# Mutating an antibody Fv against a Microvirga DUF1488 protein

Our target is a DUF1488 domain-containing protein from Microvirga: MEATDLQIRLAHLAPGETLLLPVAKIEQAFHFYTAPEERRSAAVRLAELYQCSLTVCGPGGSQILFTRHEQLSPTNFA

Our starting Fv, with heavy (H:) and light (L:) chains each numbered sequentially, is: VH: EVKLVESGGGLGQPGGSLRLSCATSGFTFSDYFMNWARQPPGKALEWLGFIGDKDFGYTTEYSASVKGRFTISRDNSQGILYLQMNTLRAEDSATYYCARWDQISMDYWGQGTSVTVSS VL: DVLMTQTPLSLPVSLGDQASISCRFSQSLLDEDISLFIEWYLQKSGQSPKLLIYKASKRFSGVPDRFSGSGSGTDFTLKISRVEAEDLGVYYCFQAFRTSYTFGGGTKLEIK

In silico complex, binder last:
């Protein structure tokens, strides 16, 4: 899976929708980075750009769940 | 209409084998994880394992209770899910269900097929 | 590995009563969003299980609004605001987070 394919799939998520993918496909999408922690960080940054959170789940931590944030009504200036 | 139909249940012998099938229709089978669960008479549901979808390369995971004895497989061209049950034990006696998983939850279940293991 | 306790085992009610069913996990080593992996199922007599609630609090399509799910951390609750005859059966909580996916022991909702 290429990083651009992941971008397209994330862009199609509506608020509250999810996308589940194997860790191996995410590692492949970001294989350009040599360190595993860099690949995870890149996936997190990409998720954030598309208003998604990233959760590691599944047996042995082998799955990644992207969740598109709900559109919250309260607006706050903090 | 999404449909799941289990078959292949019946009487098994301790140490023997049975193969269950789950025929599916009404959806693109390869796009879904599939699960097996069972329920002994009068007891709680027990999750047995899953087989992943196309994105996951159809990888399998099992509960500790059946790992090494049961095998989940799928025929994506026919839309059929299988459970190969080897080294049967009396405690494997149950109604067996297949269930589709929509990346969130088990949204459709079959009606079940009964397995009885006795000597 | 995670112990999962569903209570009560039997819940006798009159029609129109409110019912509350609890599902509790023994371990507190939970990541954020474990609620995303908590589900509730109803199994009526002689039938297969049917999904009611996913992500701890979201109703599946066609599920009446008298069913509500709540909770976070280690404690999750299913409530039925006004029990109807069609609601009788056995309720199961289910977790699908990281280790061995697990059903609760079940709660039989039945007439007094």
């Amino acid at each position: 899976m290429e990083a651009t394919d992941l971008q397209i799939r994330l862009a199609h998520l509506a608020p509250g929708e999810t996308l589940l993918l194997p860790v191996a496909k995410i590692e492949q999408a970001f294989h350009f980075y040599t360190a595993p922690e860099e690949r995870r960080s890149a996936a997190v940054r990409l998720a954030e750009l598309y208003q998604c959170s990233l959760t590691v789940c599944g047996p042995g931590g082998s799955q990644i769940l992207f969740t598109r944030h709900e559109q919250l009504s309260p607006t706050n200036f903090a | 209409e999404v449909k799941l139909v289990e078959s292949g249940g019946g009487l098994g012998q301790p140490g023997g084998s049975l193969r269950l099938s789950c025929a599916t229709s009404g959806f693109t089978f390869s796009d879904y994880f599939m699960n097996w669960a069972r329920q002994p008479p009068g007891k709680a549901l027990e999750w047995l394992g899953f087989i992943g979808d196309k994105d996951f390369g159809y990888t399998t995971e099992y509960s500790a209770s059946v790992k090494g004895r049961f095998t989940i497989s799928r025929d994506n061209s026919q839309g059929i899910l299988y459970l190969q049950m080897n080294t049967l034990r009396a405690e494997d006696s149950a109604t067996y269900y297949c269930a589709r998983w929509d990346q969130i939850s088990m949204d459709y279940w079959g009606q079940g097929t009964s397995v009885t293991v006795s000597s | 590995d995670v112990l999962m306790t569903q209570t009560p085992l039997s819940l006798p009610v009159s029609l129109g009563d409110q019912a509350s069913i609890s599902c509790r996990f023994s371990q507190s080593l939970l990541d954020e969003d474990i609620s995303l992996f908590i589900e509730w199922y109803l199994q009526k007599s002689g039938q297969s299980p049917k999904l009611l609630i996913y992500k701890a609090s979201k109703r599946f399509s066609g599920v009446p609004d008298r069913f509500s799910g709540s909770g976070s951390g280690t404690d999750f609750t299913l409530k039925i605001s006004r029990v109807e005859a069609e609601d009788l059966g056995v309720y199961y909580c289910f977790q699908a987070f990281r280790t061995s996916y697990t059903f609760g022991g079940g709660t039989k909702l039945e007439i007094k």

Every structure and binding effect here is predicted by computation, and none is measured.

## L:L36V, L:F97V and L:Y101N

We begin with three mutations. L:Leu36 grazes the target, L:Phe97 rests on target Cys57 and shares a backbone hydrogen bond with Gly58, and L:Tyr101 covers target Pro59.

Together they leave the Fv a far weaker predicted binder. No reliable pose emerges, so we cannot assign blame. The starting design remains our template, the best so far.

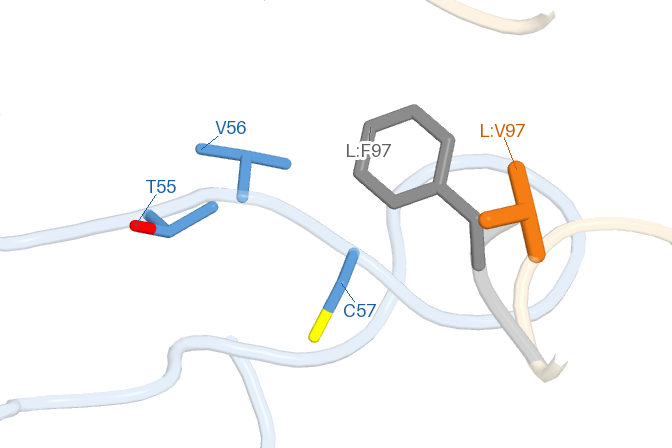
L:F97V is laid onto the template's pose, with the old side chain gray, the new one orange and target Thr55, Val56 and Cys57 blue. Each close-up shows one of several predicted models, with close polar atoms joined by dashes; only those that persist from model to model count as bonds in the text.

## L:T99D

L:Thr99 has no lasting contact with the target. Introduced into the template, aspartate produces a predicted gain in binding. It hydrogen-bonds to the backbone of target Gly60, plausibly giving an idle position a hold on that loop. We carry it forward.

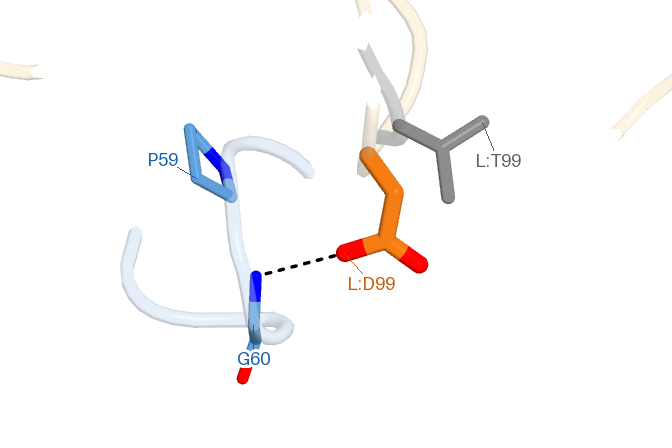
L:T99D sits beside target Pro59 and Gly60.

## H:F56Y

H:Phe56, in CDR-H2, nestles against target Leu20, Leu21, Pro22 and Gln63. Our model suggests that tyrosine hinders recognition.

The ring still packs, and hydrogen bonds appear from H:Tyr56 to target Gln63 and from H:Gln103 to target Leu20. But H:Asp55 loses its salt bridge to target Lys25, and the L:Asp99 bond goes. Accommodating the hydroxyl may shift the whole interface.

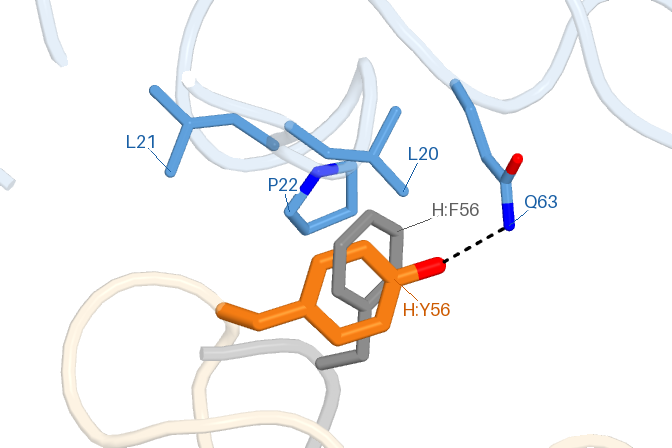
H:F56Y faces target Leu20, Leu21, Pro22 and Gln63.

## L:L36Y

In CDR-L1, L:Leu36 only brushes target Thr55 and Thr67. Tyrosine leaves the Fv a weaker binder in the prediction. It lies against target Thr18 and Thr67, but the L:Asp99 bond disappears, so the extra bulk may nudge the light chain aside.

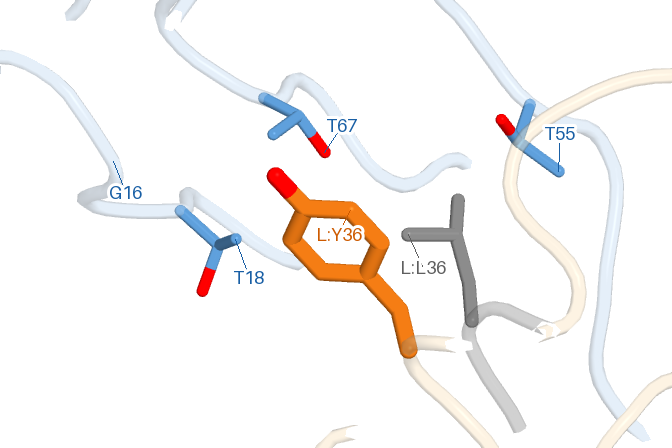
L:L36Y appears with target Thr18, Thr55 and Thr67.

## L:F37L

Next door, L:Phe37 covers target strand residues Thr55, Cys57 and Leu65. Placed in the template, leucine produces a large loss in computed binding. We get no dependable pose, which suggests that this patch needs a broad ring as well as hydrophobicity.

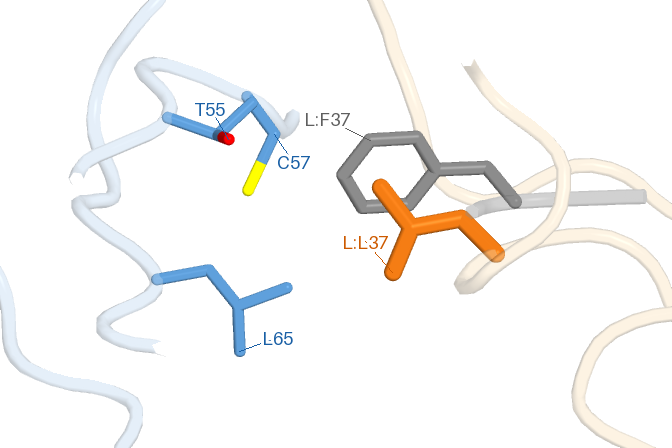
L:F37L is shown with target Thr55, Cys57 and Leu65.

## H:F50G, H:F56L and L:F97Y

Now three phenylalanines change. H:Phe50 leans on target Pro59, H:Phe56 on the patch around target Leu21, and L:Phe97 bonds to target Gly58 through its backbone.

Our model suggests that this combination severely hinders recognition. No convincing pose remains. Losing two packing rings is a plausible cause, though we cannot separate the mutations.

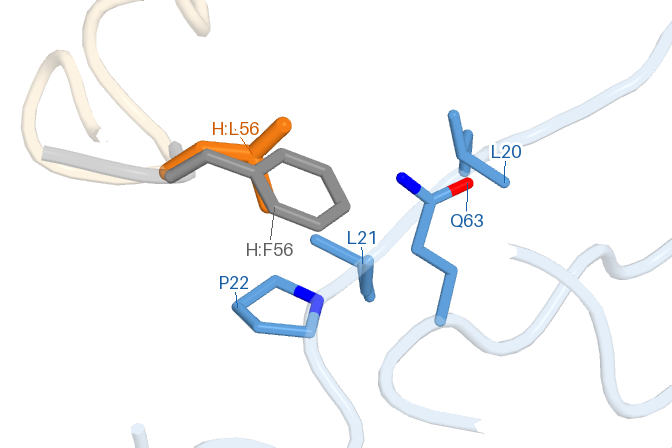
H:F56L is laid onto the template's pose near target Leu20, Leu21, Pro22 and Gln63.

## H:F50H, H:F56N and H:Q103L

Here the same two heavy-chain positions turn polar, while leucine replaces H:Gln103, which hydrogen-bonds to target Thr18 and touches Leu20.

These mutations leave a far weaker predicted binder, without a trustworthy pose. The chemistry is probably mismatched both ways: polar groups face nonpolar surface, and leucine's side chain cannot hydrogen-bond.

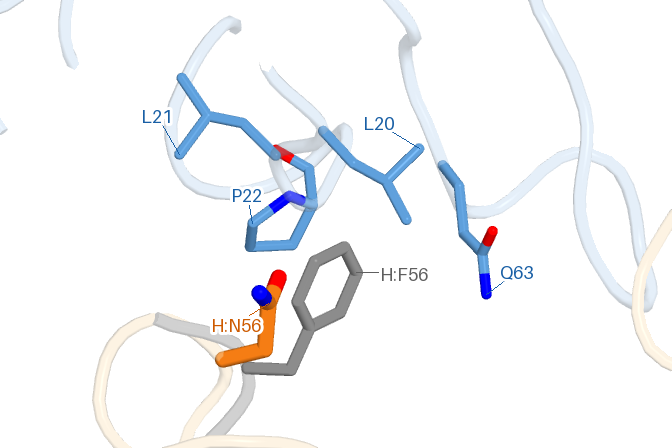
H:F56N is overlaid on the template's pose beside target Leu20, Leu21, Pro22 and Gln63.

## L:F97I

L:Phe97, in CDR-L3, holds target Gly58 backbone to backbone. Introduced alone, isoleucine produces a predicted loss in binding. The bond survives, and L:Leu36 even gains packing against target Thr55, so the contacts do not explain this loss.

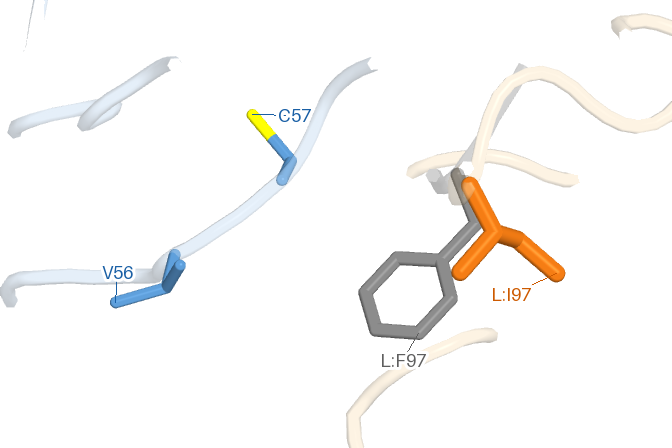
L:F97I lies near target Val56 and Cys57.

## L:E32S, L:F97M and L:Y101H

L:Glu32 skims target Thr55 and Val56, while L:Phe97 and L:Tyr101 hold target Gly58 and Pro59. Our model suggests that replacing all three greatly hinders recognition. The pose is unresolved, so a loosened grip on the target loop is only a guess.

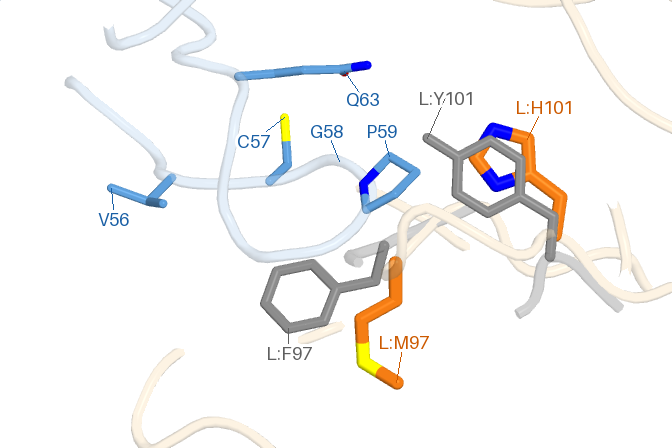
L:Y101H and L:F97M are laid onto the template's pose by target Cys57, Gly58 and Pro59.

## L:F97Y

We return to L:Phe97 and its bond with target Gly58. Tyrosine alone leaves an equally good predicted binder, and the template stays. The bond persists, and an aromatic ring may fit here better than branched isoleucine. This also points toward the heavy-chain mutations as the trouble in the earlier variant containing L:F97Y.

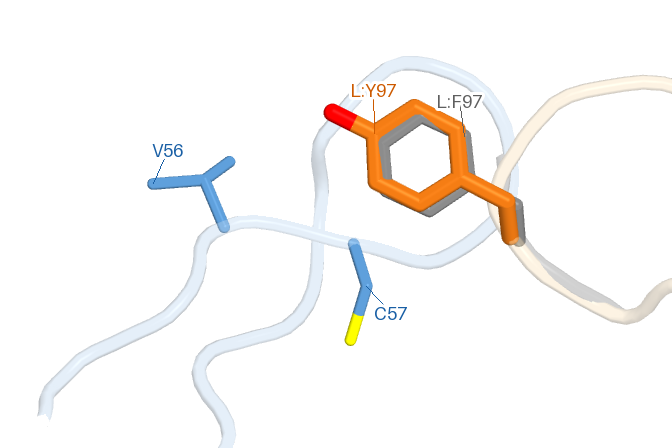
L:F97Y appears beside target Val56 and Cys57.

## H:I104L

In CDR-H3, H:Ile104 scarcely reaches target Thr18. Introduced into the template, leucine produces a gain in modelled binding. It settles against that threonine, although L:Lys58 loses a salt bridge with target Glu70. Moving the side chain's branch outward probably improves the fit, and this variant becomes our template.

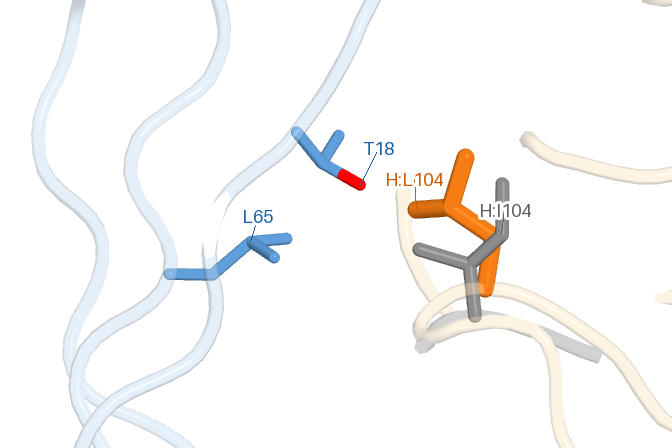
H:I104L faces target Thr18 and Leu65.

## H:F50S, H:Q103H and L:R98W

H:Phe50 touches target Pro59, and H:Gln103 engages target Thr18 and Leu20. L:Arg98 hydrogen-bonds to the backbone of target Val56 and lies along Cys57.

Our model suggests that these mutations hinder recognition. Histidine makes extensive contact from target Thr18 to Leu20, but serine and tryptophan find no steady partner, and L:Tyr101 leaves target Pro59. The losses around the loop seem to dominate.

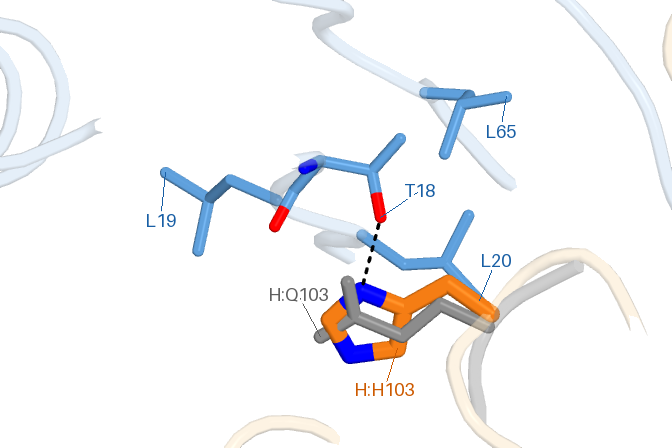
H:Q103H runs alongside target Thr18, Leu19 and Leu20.

## L:F97K, L:R98Y and L:D99S

These neighbours hydrogen-bond to the target backbone at Gly58, Val56 and Gly60, respectively. Replacing them leaves a weaker predicted binder.

Only the first bond survives, and packing on target Pro59, Thr18 and Leu20 is reduced. New contacts elsewhere, including CDR-L2 bonds to target Gly16 and Glu70, apparently cannot compensate.

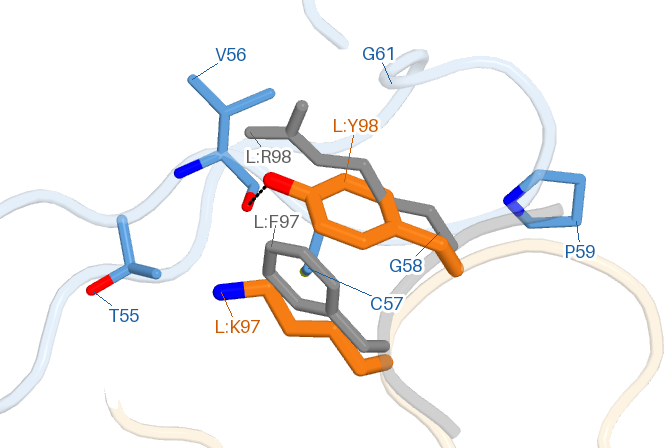
L:F97K and L:R98Y are shown with target Val56 through Pro59.

## H:F50L, L:F97W and L:Y101R

H:Phe50 and L:Tyr101 both press on target Pro59, beside the bond from L:Phe97 to target Gly58. In the template, these mutations produce a large predicted loss in binding.

None of the new residues keeps steady contact, and L:Arg98 releases target Val56. Proline stacks well against aromatic rings, so removing both partners is a likely contributor.

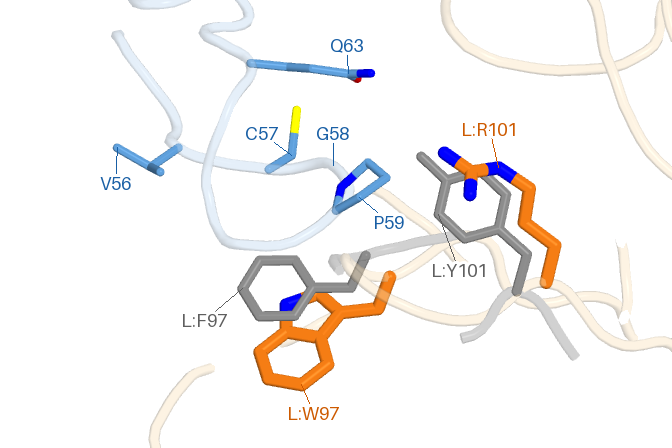
L:Y101R and L:F97W appear with target Cys57, Gly58 and Pro59.

## H:D55E, H:W101E and L:K58N

H:Asp55 forms salt bridges with the target's helical residues Arg9 and Lys25. H:Trp101 has no stable contact, and L:Lys58 just grazes target Glu70. Our model suggests that this trio enhances recognition, so we keep all three.

H:Glu55 retains both bridges and adds packing against target Lys25, while the other two make no steady contact. H:Gln103 gains hydrogen bonds to the backbone of target Thr18, Leu19 and Leu20, though H:Phe33 slips off target Leu20 and H:Leu104 off target Thr18. The heavy-chain loops may be seated better, but no single mutation can take the credit.

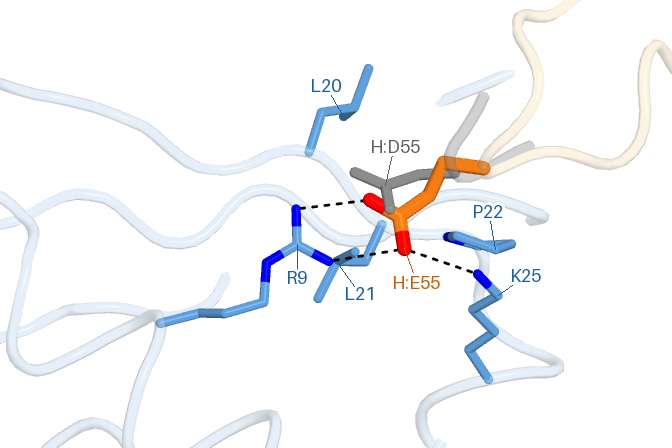
H:D55E faces target Arg9, Leu21 and Lys25.

## L:D99W

In this template, L:Asp99 merely brushes target Pro59. Tryptophan leaves an equally good binder by our prediction, and aspartate stays. The new ring makes the same glancing contact. With the earlier hydrogen bond already absent, there is probably little to lose.

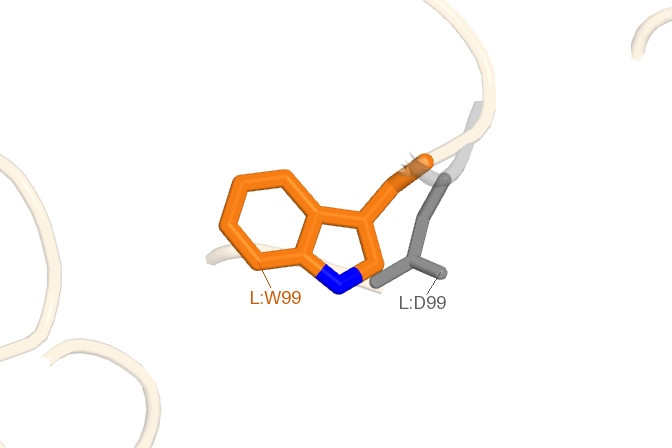
L:D99W has no target residue close enough to be drawn.

## L:F37E

L:Phe37 still covers target Thr55, Cys57 and Leu65. Introduced into the template, glutamate produces a large loss in predicted binding. It hardly meets the surface, and L:Arg98 loses its bond to target Val56. As with leucine, the missing ring is the likely cause, perhaps compounded by charge on a largely nonpolar patch.

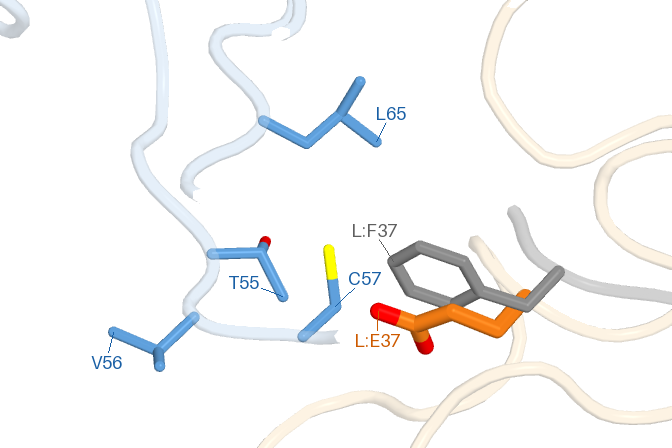
L:F37E is shown with target Thr55, Val56, Cys57 and Leu65.

## What this target wants

Our best design carries L:T99D, H:I104L, H:D55E, H:W101E and L:K58N. Its interface is confidently modelled, and it is predicted to bind far better than the start: VH: EVKLVESGGGLGQPGGSLRLSCATSGFTFSDYFMNWARQPPGKALEWLGFIGDKEFGYTTEYSASVKGRFTISRDNSQGILYLQMNTLRAEDSATYYCAREDQLSMDYWGQGTSVTVSS VL: DVLMTQTPLSLPVSLGDQASISCRFSQSLLDEDISLFIEWYLQKSGQSPKLLIYKASNRFSGVPDRFSGSGSGTDFTLKISRVEAEDLGVYYCFQAFRDSYTFGGGTKLEIK

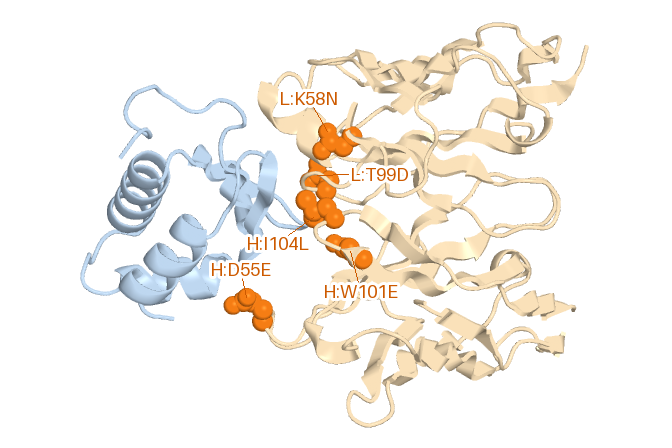
The final complex shows the target in pale blue, the binder in pale orange and the mutated side chains as orange spheres.

So what do the predictions favor? First, aromatic rings on nonpolar surface: phenylalanine at L:37 over target Cys57 and Leu65, and at H:56 over target Leu20 to Pro22. They also favor H:Phe50 and L:Tyr101 around target Pro59, though that evidence comes only from combined mutations.

Second, they favor polar anchors: an acid at H:55 for target Arg9 and Lys25, a hydrogen-bonding side chain at H:103 along target Thr18 to Leu20, and arginine at L:98 for the backbone of target Val56.

Third, shape matters. Leucine is preferred to isoleucine at H:104, and phenylalanine or tyrosine suits L:97. At L:99, aspartate helps early on, but the final interface also tolerates tryptophan.

The predictions discourage removing the L:37 ring, placing tyrosine at H:56 or L:36, and trading the grip on target Val56 to Pro59 for contacts elsewhere.